# Antibody Fv design against a 2Fe-2S ferredoxin-type domain

The target was a 2Fe-2S ferredoxin-type domain-containing protein from Pseudomonadota.

Target sequence: MSITLTTDSGKYQVSTQDSSLLDTLERTGHQIEYQCRQGYCGACRTTLSSGTVTYTTEPLAAVAAGSILPCCCKADSDITLAVIATTTVSA

Starting Fv, numbered sequentially along each chain: VH: EVKLVESGGGLVQPGGSLKLSCATSGFTFSDQMMYWVRQNSEKRLEWVAFINDSGDEIFYADIVKGRFTISRDNAKNTLYLQMSRLKSEDTAMYYCTRLRIKVDASIGTIQYFQDWGQGTLVTVSA VL: DIQMTQTTSSLSASLGDRVTISCRASQDVGDRLNWYQQKPDGTVKLLIFYASRLASGVPSRFSGSGSGTDYSLTISNLEQEDIATYFCQQYYKYPYTFGGGTKLEIL

This is the structural model for those sequences.
């Protein structure tokens, strides 16, 4: 069974080859602001509207309830993120 | 069938060194955050050291900082703890553990030590 | 550091009893509190996470409750396999600390 990422722009397949949810978002045409890609700064904060993510590194930046750091986690189930794509993605 | 198997414990004199190993199987080790947790002679549990999936984020408890080094070999699915300048207070059962940090949209942040090995005993005695 | 206190170090009870194990944090931990079971052979497993949620495979006779600084683990209808030491652990603020443990013995 594949994992589906739903955003404000549509539905996308999560690849097992994505190293983080940030990579999934960038591959699918979403531009996410970040400074460190390692959870130190919190700039990649994104709202998780449904589903579950699992972190692969401990986030050091303060994160509000309902928010995640895509640079540090992977989808654990079908998820919905409150983001919009800014470009058309070619695979 | 997650398995965590610690080894390398033993009896050492104060000032001595030991290297602990934790062989893992049943999960993708290279994606996991790992901890060493110890249980002292008073049965209190204390965290010792943390390492993230790639090994580029590492934390130590203050009481071991500068003396212990945590490391991992993702190709061998093995976690390590190099202990130096051992003190009698370091006498404990050392557990290798898998830390899970999750965020669920409905309940928020979830964090726990999901899997524990059987432990390896380190005794520091004159 | 947040101090986790389990004032009762040892409890005795009979099979079928209901027991409650208390854990007090030195400050509000916002339900970021787990319970672990350590069997006499040293084996440790997660019982409760997020103050009140059962871990996978844990019998429903275990329950967690509390909020703020005061938390409890309740075991109803005690069984022989429940002989163990029970530890609370907070993950609200680094360093993540454990209570001193409560040893449960069956009479």

All structures and binding outcomes described here were predicted by computation, and none was measured.

## CDR-H2 and CDR-H1

The first variant, VH D56T, was predicted to bind about as well as the starting design, which remained the template. Asp56 in CDR-H2 had only grazed target Gln38, and threonine made no stable contact with the target. The carboxylate therefore seemed to contribute little.

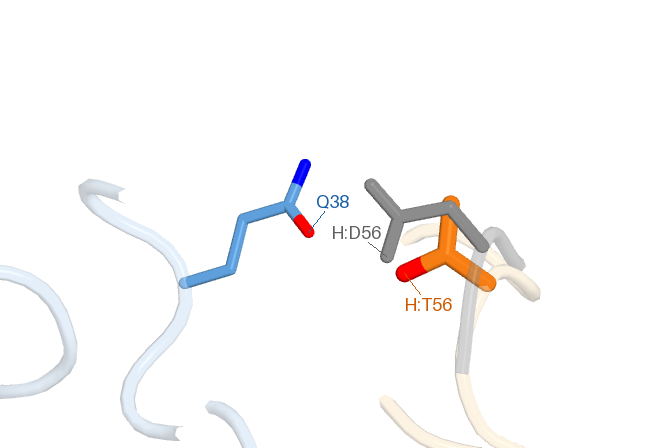
VH D56T near target Gln38, with the old side chain in gray, the new one in orange and target residues in blue. Here and below, any dashes link polar atoms that lie close in one sampled model; the description keeps to bonds found in a majority of the models.

VH F50I also ranked level with the template and was not kept. Phe50 in CDR-H2 had rested against target Glu58, whereas the smaller isoleucine scarcely reached it. VH Met33 also lost its packing against target Tyr55. These losses carried no evident cost, suggesting that an aromatic ring was not essential here.

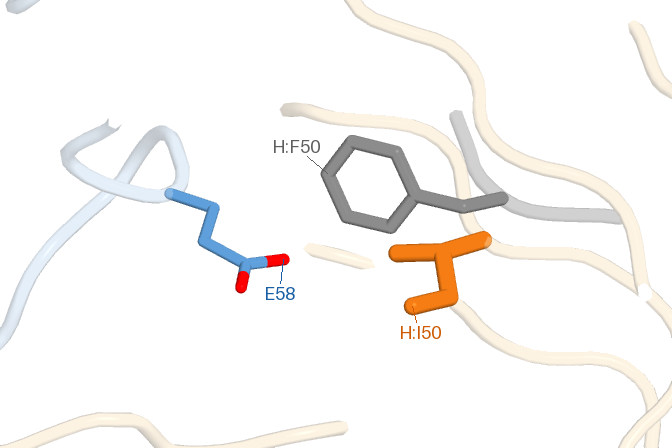
VH F50I beside target Glu58.

The replacement VH M33R was expected to reduce affinity. Met33 in CDR-H1 had lain against target Tyr55, Thr56, Thr57 and Glu58. With arginine, no reliable binding arrangement emerged, so the new contacts were unknown. A nearby glutamate might seem to invite a positive charge, but a bulky, strongly hydrated guanidinium group was probably a poor substitute for methionine in this closely fitted position.

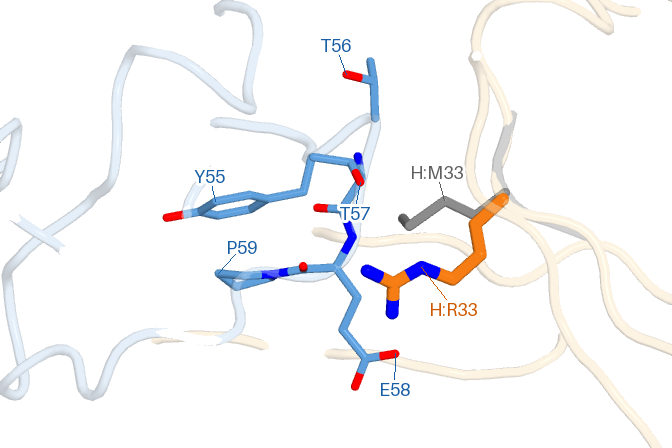
VH M33R laid onto the template's pose, with target Tyr55, Thr56, Thr57, Glu58 and Pro59.

With VH D56Y, predicted binding was essentially unchanged, and the template stood. Tyrosine brushed target Gln38 just as aspartate had. The large ring apparently found room, but no surface against which it could usefully settle.

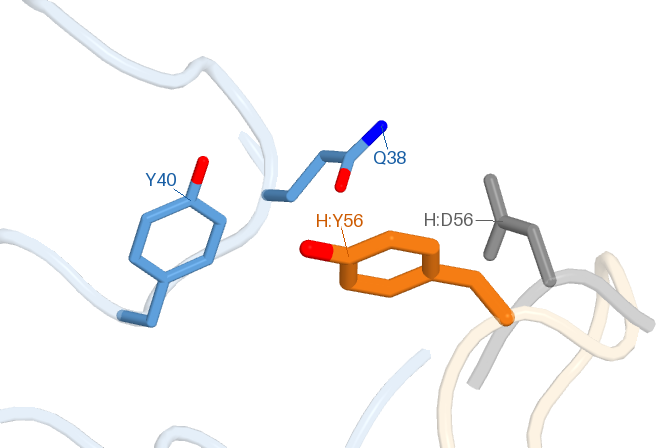
VH D56Y with target Gln38 and Tyr40.

## CDR-L3 and CDR-H2

VL Y96S came out behind in the prediction. Tyr96 in CDR-L3 had formed a hydrogen bond to target Glu58, while serine made no lasting contact. Both residues carry a hydroxyl group, but tyrosine holds it much farther from the backbone. The likely lesson was that a hydrogen-bond donor needed sufficient reach to be useful here.

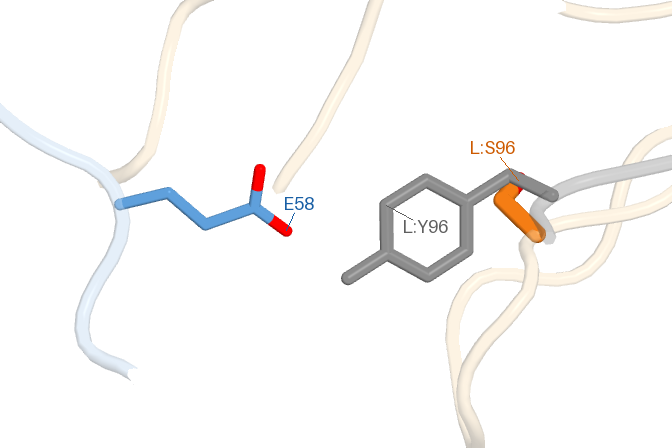
VL Y96S and target Glu58.

The VH N52T variant was expected to be a far weaker binder. Asn52 in CDR-H2 had both hydrogen-bonded to target Thr57 and fitted against it, and the variant could not be placed on the target with confidence. Threonine is polar and similar in size, but it branches close to the backbone and lacks the amide. Polarity alone seemed insufficient without the geometry of asparagine.

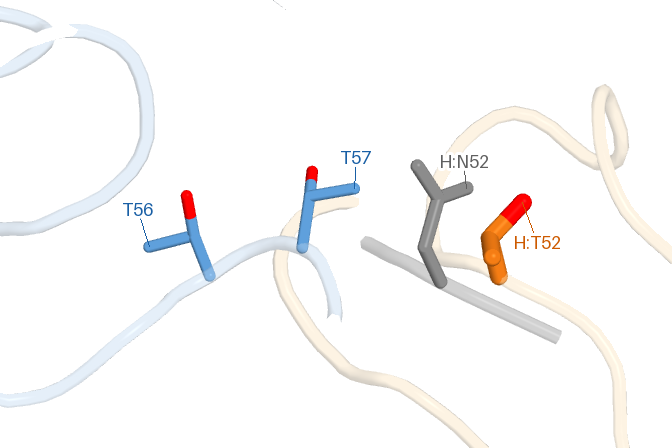
VH N52T with target Thr56 and Thr57.

VH D56G made no appreciable difference to the prediction and was set aside. Removing the side chain ended the marginal contact with target Gln38. Aspartate, threonine, tyrosine and glycine had now all performed alike, as would be expected of a position on the rim of the interface.

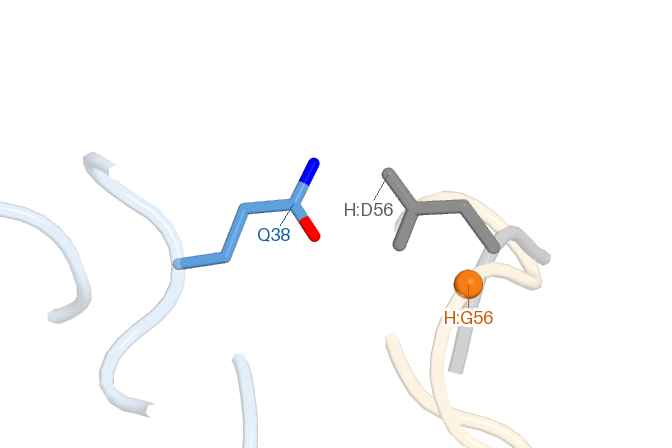
VH D56G near target Gln38.

## CDR-H3 along the target strand

VH A105L ranked far worse than the template. Ala105 in CDR-H3 had nestled against target Leu48 and Ser50, while its backbone hydrogen-bonded to that of target Gly51. The leucine variant yielded no dependable model of the complex. Such a close approach of two backbones probably left room for little more than a methyl group, so the added hydrophobic bulk may have forced the loop away.

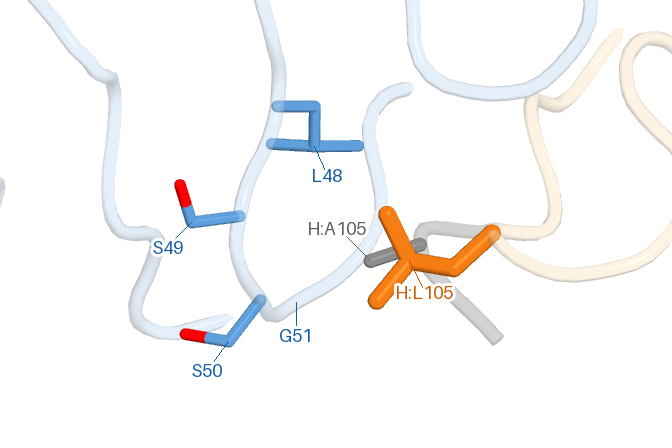
VH A105L with target Leu48, Ser49, Ser50 and Gly51.

The variant carrying VH I101A was predicted to bind much worse. Ile101 had joined target Tyr55 through a backbone hydrogen bond and laid its side chain against Tyr55 and Glu58. With alanine, the position of the Fv on the target became uncertain. Alanine retains the same backbone groups, so the loss more likely arose from the missing hydrophobic bulk, and perhaps from the preference of isoleucine for an extended backbone. Size thus appeared to matter in opposite directions at VH positions 101 and 105.

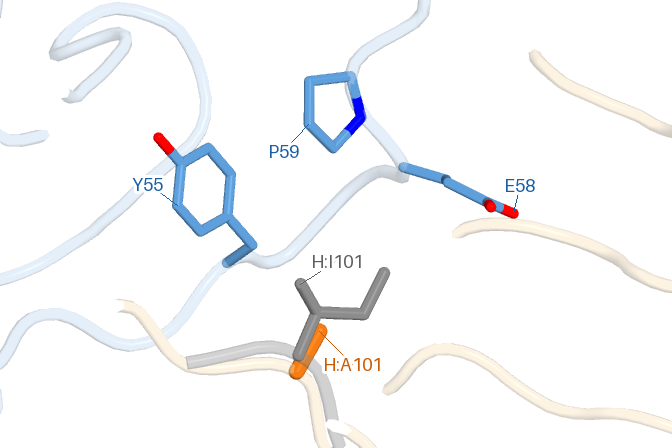
VH I101A with target Tyr55, Glu58 and Pro59.

## Polar side chains of CDR-H2 and CDR-H3

VH E57Q was expected to enhance affinity, and this variant became the template. Glu57 in CDR-H2 had hydrogen-bonded to target Thr57 and to the backbone of target Glu58. Glutamine kept the bond to the backbone, gave up the one to Thr57, and packed against both residues. VH Ile101 also gained contact with target Pro59. Because glutamine has nearly the shape of glutamate without its charge, a plausible explanation was that it relieved repulsion from target Glu58 and allowed a closer fit.

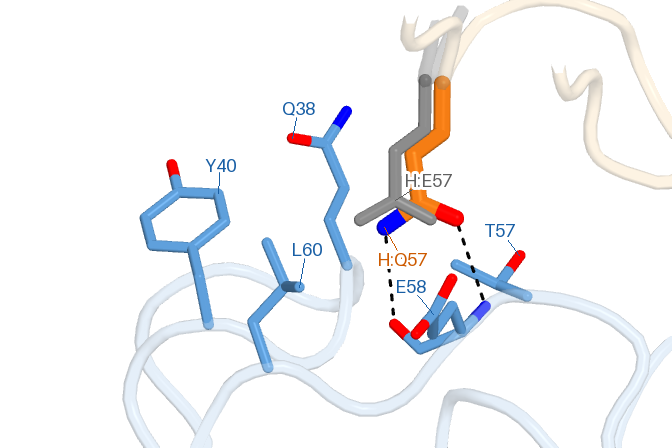
VH E57Q with target Gln38, Tyr40, Thr57, Glu58 and Leu60.

Made on this new template, VH D53T came out neither ahead nor behind in the prediction and was not adopted. Asp53 in CDR-H2 had engaged target Thr56 through backbone pairing, side-chain hydrogen bonding and packing. Threonine preserved the pairing and packing, and directed its own hydrogen bond to the Thr56 backbone, although VH Asn52 no longer packed against target Thr57. Either small polar residue seemed able to serve.

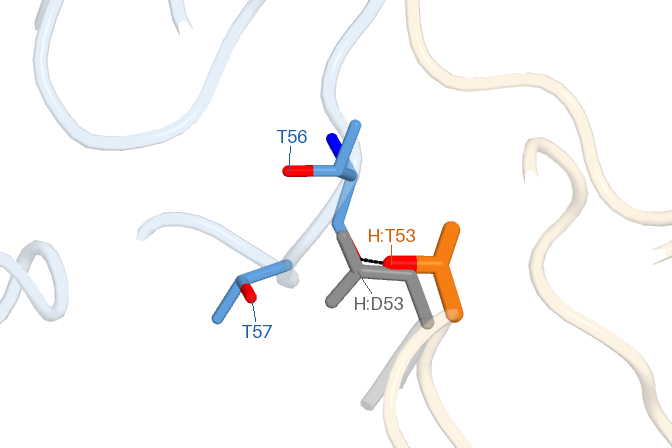
VH D53T with target Thr56 and Thr57.

Predicted affinity stayed about the same with VH D104S, which was likewise left out. Asp104 in CDR-H3 had hydrogen-bonded to target Thr52, whereas serine made only glancing contact with target Leu48, Gly51 and Thr52. The lost bond may have been worth little because water competes well for exposed polar groups.

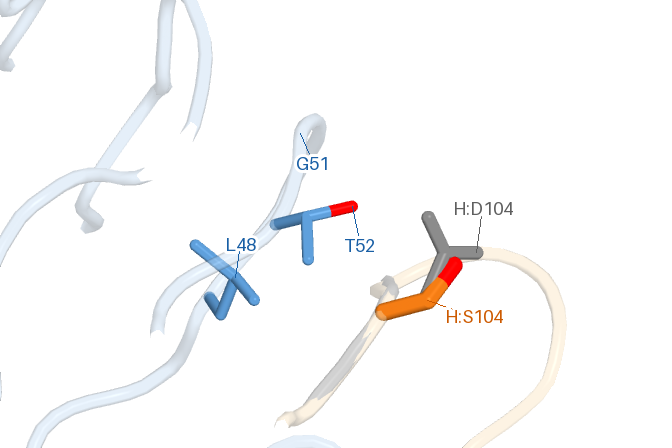
VH D104S with target Leu48, Gly51 and Thr52.

VH N52L fell far behind the template in the prediction. Leucine resembles asparagine in outline, but its side chain could not supply the hydrogen bond to target Thr57, and no convincing bound structure was obtained. Taken with the threonine variant, this suggested that the position required both the shape and the hydrogen bonding of the asparagine amide.

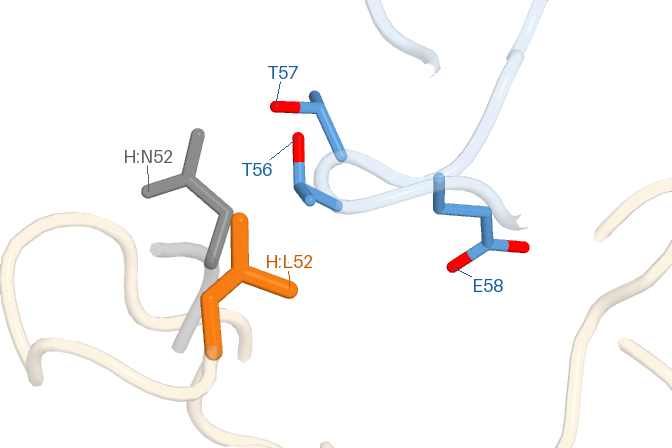
VH N52L with target Thr56, Thr57 and Glu58.

## Around target Glu58

The VH Y35P variant was predicted to bind worse. Tyr35 in CDR-H1 had only lightly touched target Glu58. Proline made no persistent contact, and VH Ile101 lost its packing against target Pro59. These small changes did not clearly account for the outcome. Proline restricts the backbone and lacks an amide hydrogen, so it may have disturbed the antibody structure supporting the binding loops.

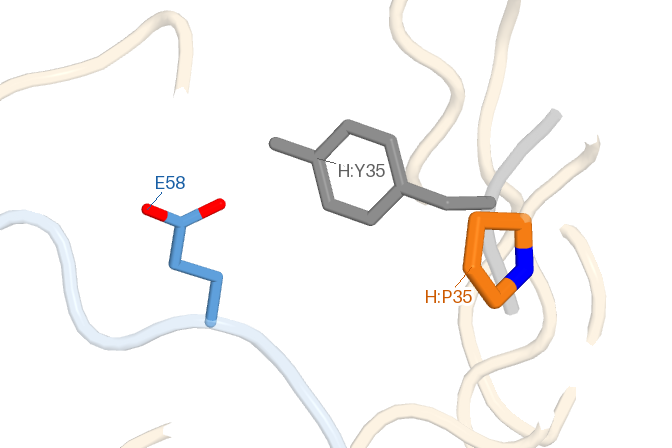
VH Y35P and target Glu58.

VL Y94R came out ahead in the prediction and was carried into the template. Tyr94 in CDR-L3 had made only slight contact with target Glu58, whereas arginine formed a salt bridge with it. The long, positively charged side chain probably helped by giving the carboxylate a complementary partner alongside VL Tyr96. The contrast with VH M33R suggested that placement mattered: here arginine replaced a residue that had done little at the interface.

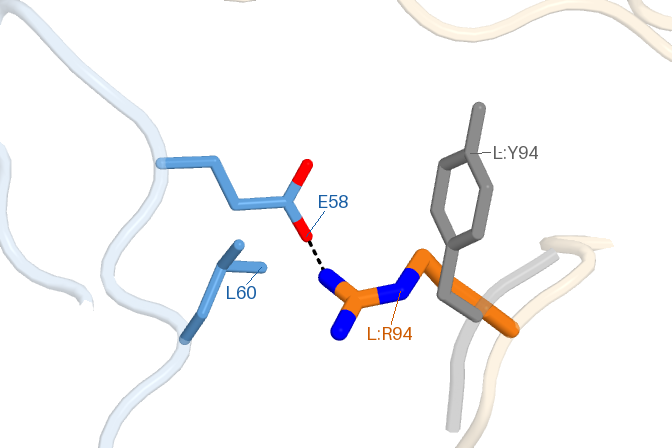
VL Y94R with target Glu58 and Leu60.

## The Fv and its target surface

The best design combined VH E57Q with VL Y94R. It was predicted to bind far better than the starting Fv, although its modelled interface was only moderately confident.

Final sequence: VH: EVKLVESGGGLVQPGGSLKLSCATSGFTFSDQMMYWVRQNSEKRLEWVAFINDSGDQIFYADIVKGRFTISRDNAKNTLYLQMSRLKSEDTAMYYCTRLRIKVDASIGTIQYFQDWGQGTLVTVSA VL: DIQMTQTTSSLSASLGDRVTISCRASQDVGDRLNWYQQKPDGTVKLLIFYASRLASGVPSRFSGSGSGTDYSLTISNLEQEDIATYFCQQYYKRPYTFGGGTKLEIL

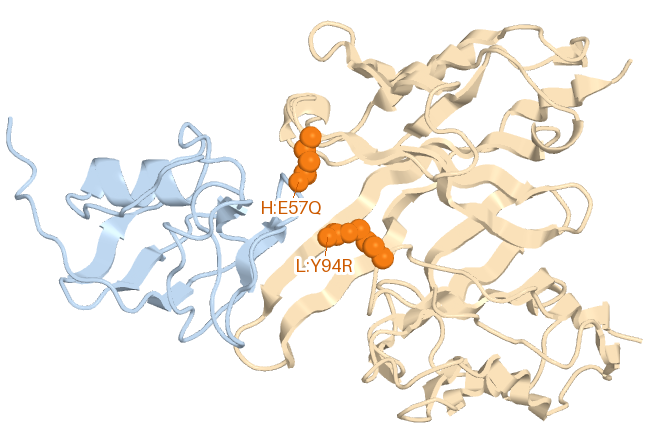
The whole final complex, with the target in pale blue, the Fv in pale orange and the side chains that differ from the start as orange spheres.

The predictions favored a binder that followed the target from Gly51 to Glu58. In CDR-H3, VH Ile101, Val103 and Ala105 paired with the backbones of target Tyr55, Val53 and Gly51, respectively. Position 101 appeared to need a substantial hydrophobic side chain and position 105 a small one. Along target Tyr55 to Thr57, the preferred residues were uncharged methionine at VH 33 and asparagine at VH 52, while either aspartate or threonine sufficed at VH 53.

Around target Glu58, the predictions favored neutral glutamine at VH 57, positive arginine at VL 94 and the long hydrogen-bond donor tyrosine at VL 96. The model also held salt bridges from VH Asp31 to target Lys74 and from VH Lys102 to target Asp76, along with packing of VH Phe59 against target Leu60 and VH Val103 against target Tyr55 and Ile68. These positions were never varied, so their importance remained untested.

VH positions 50, 56 and 104 tolerated the replacements tried, with no predicted gain. The choices to avoid, according to the predictions, were arginine at VH 33, proline at VH 35, a negative charge at VH 57 and a short side chain at VL 96. Most costly of all were losing the amide at VH 52, trimming VH 101 and enlarging VH 105.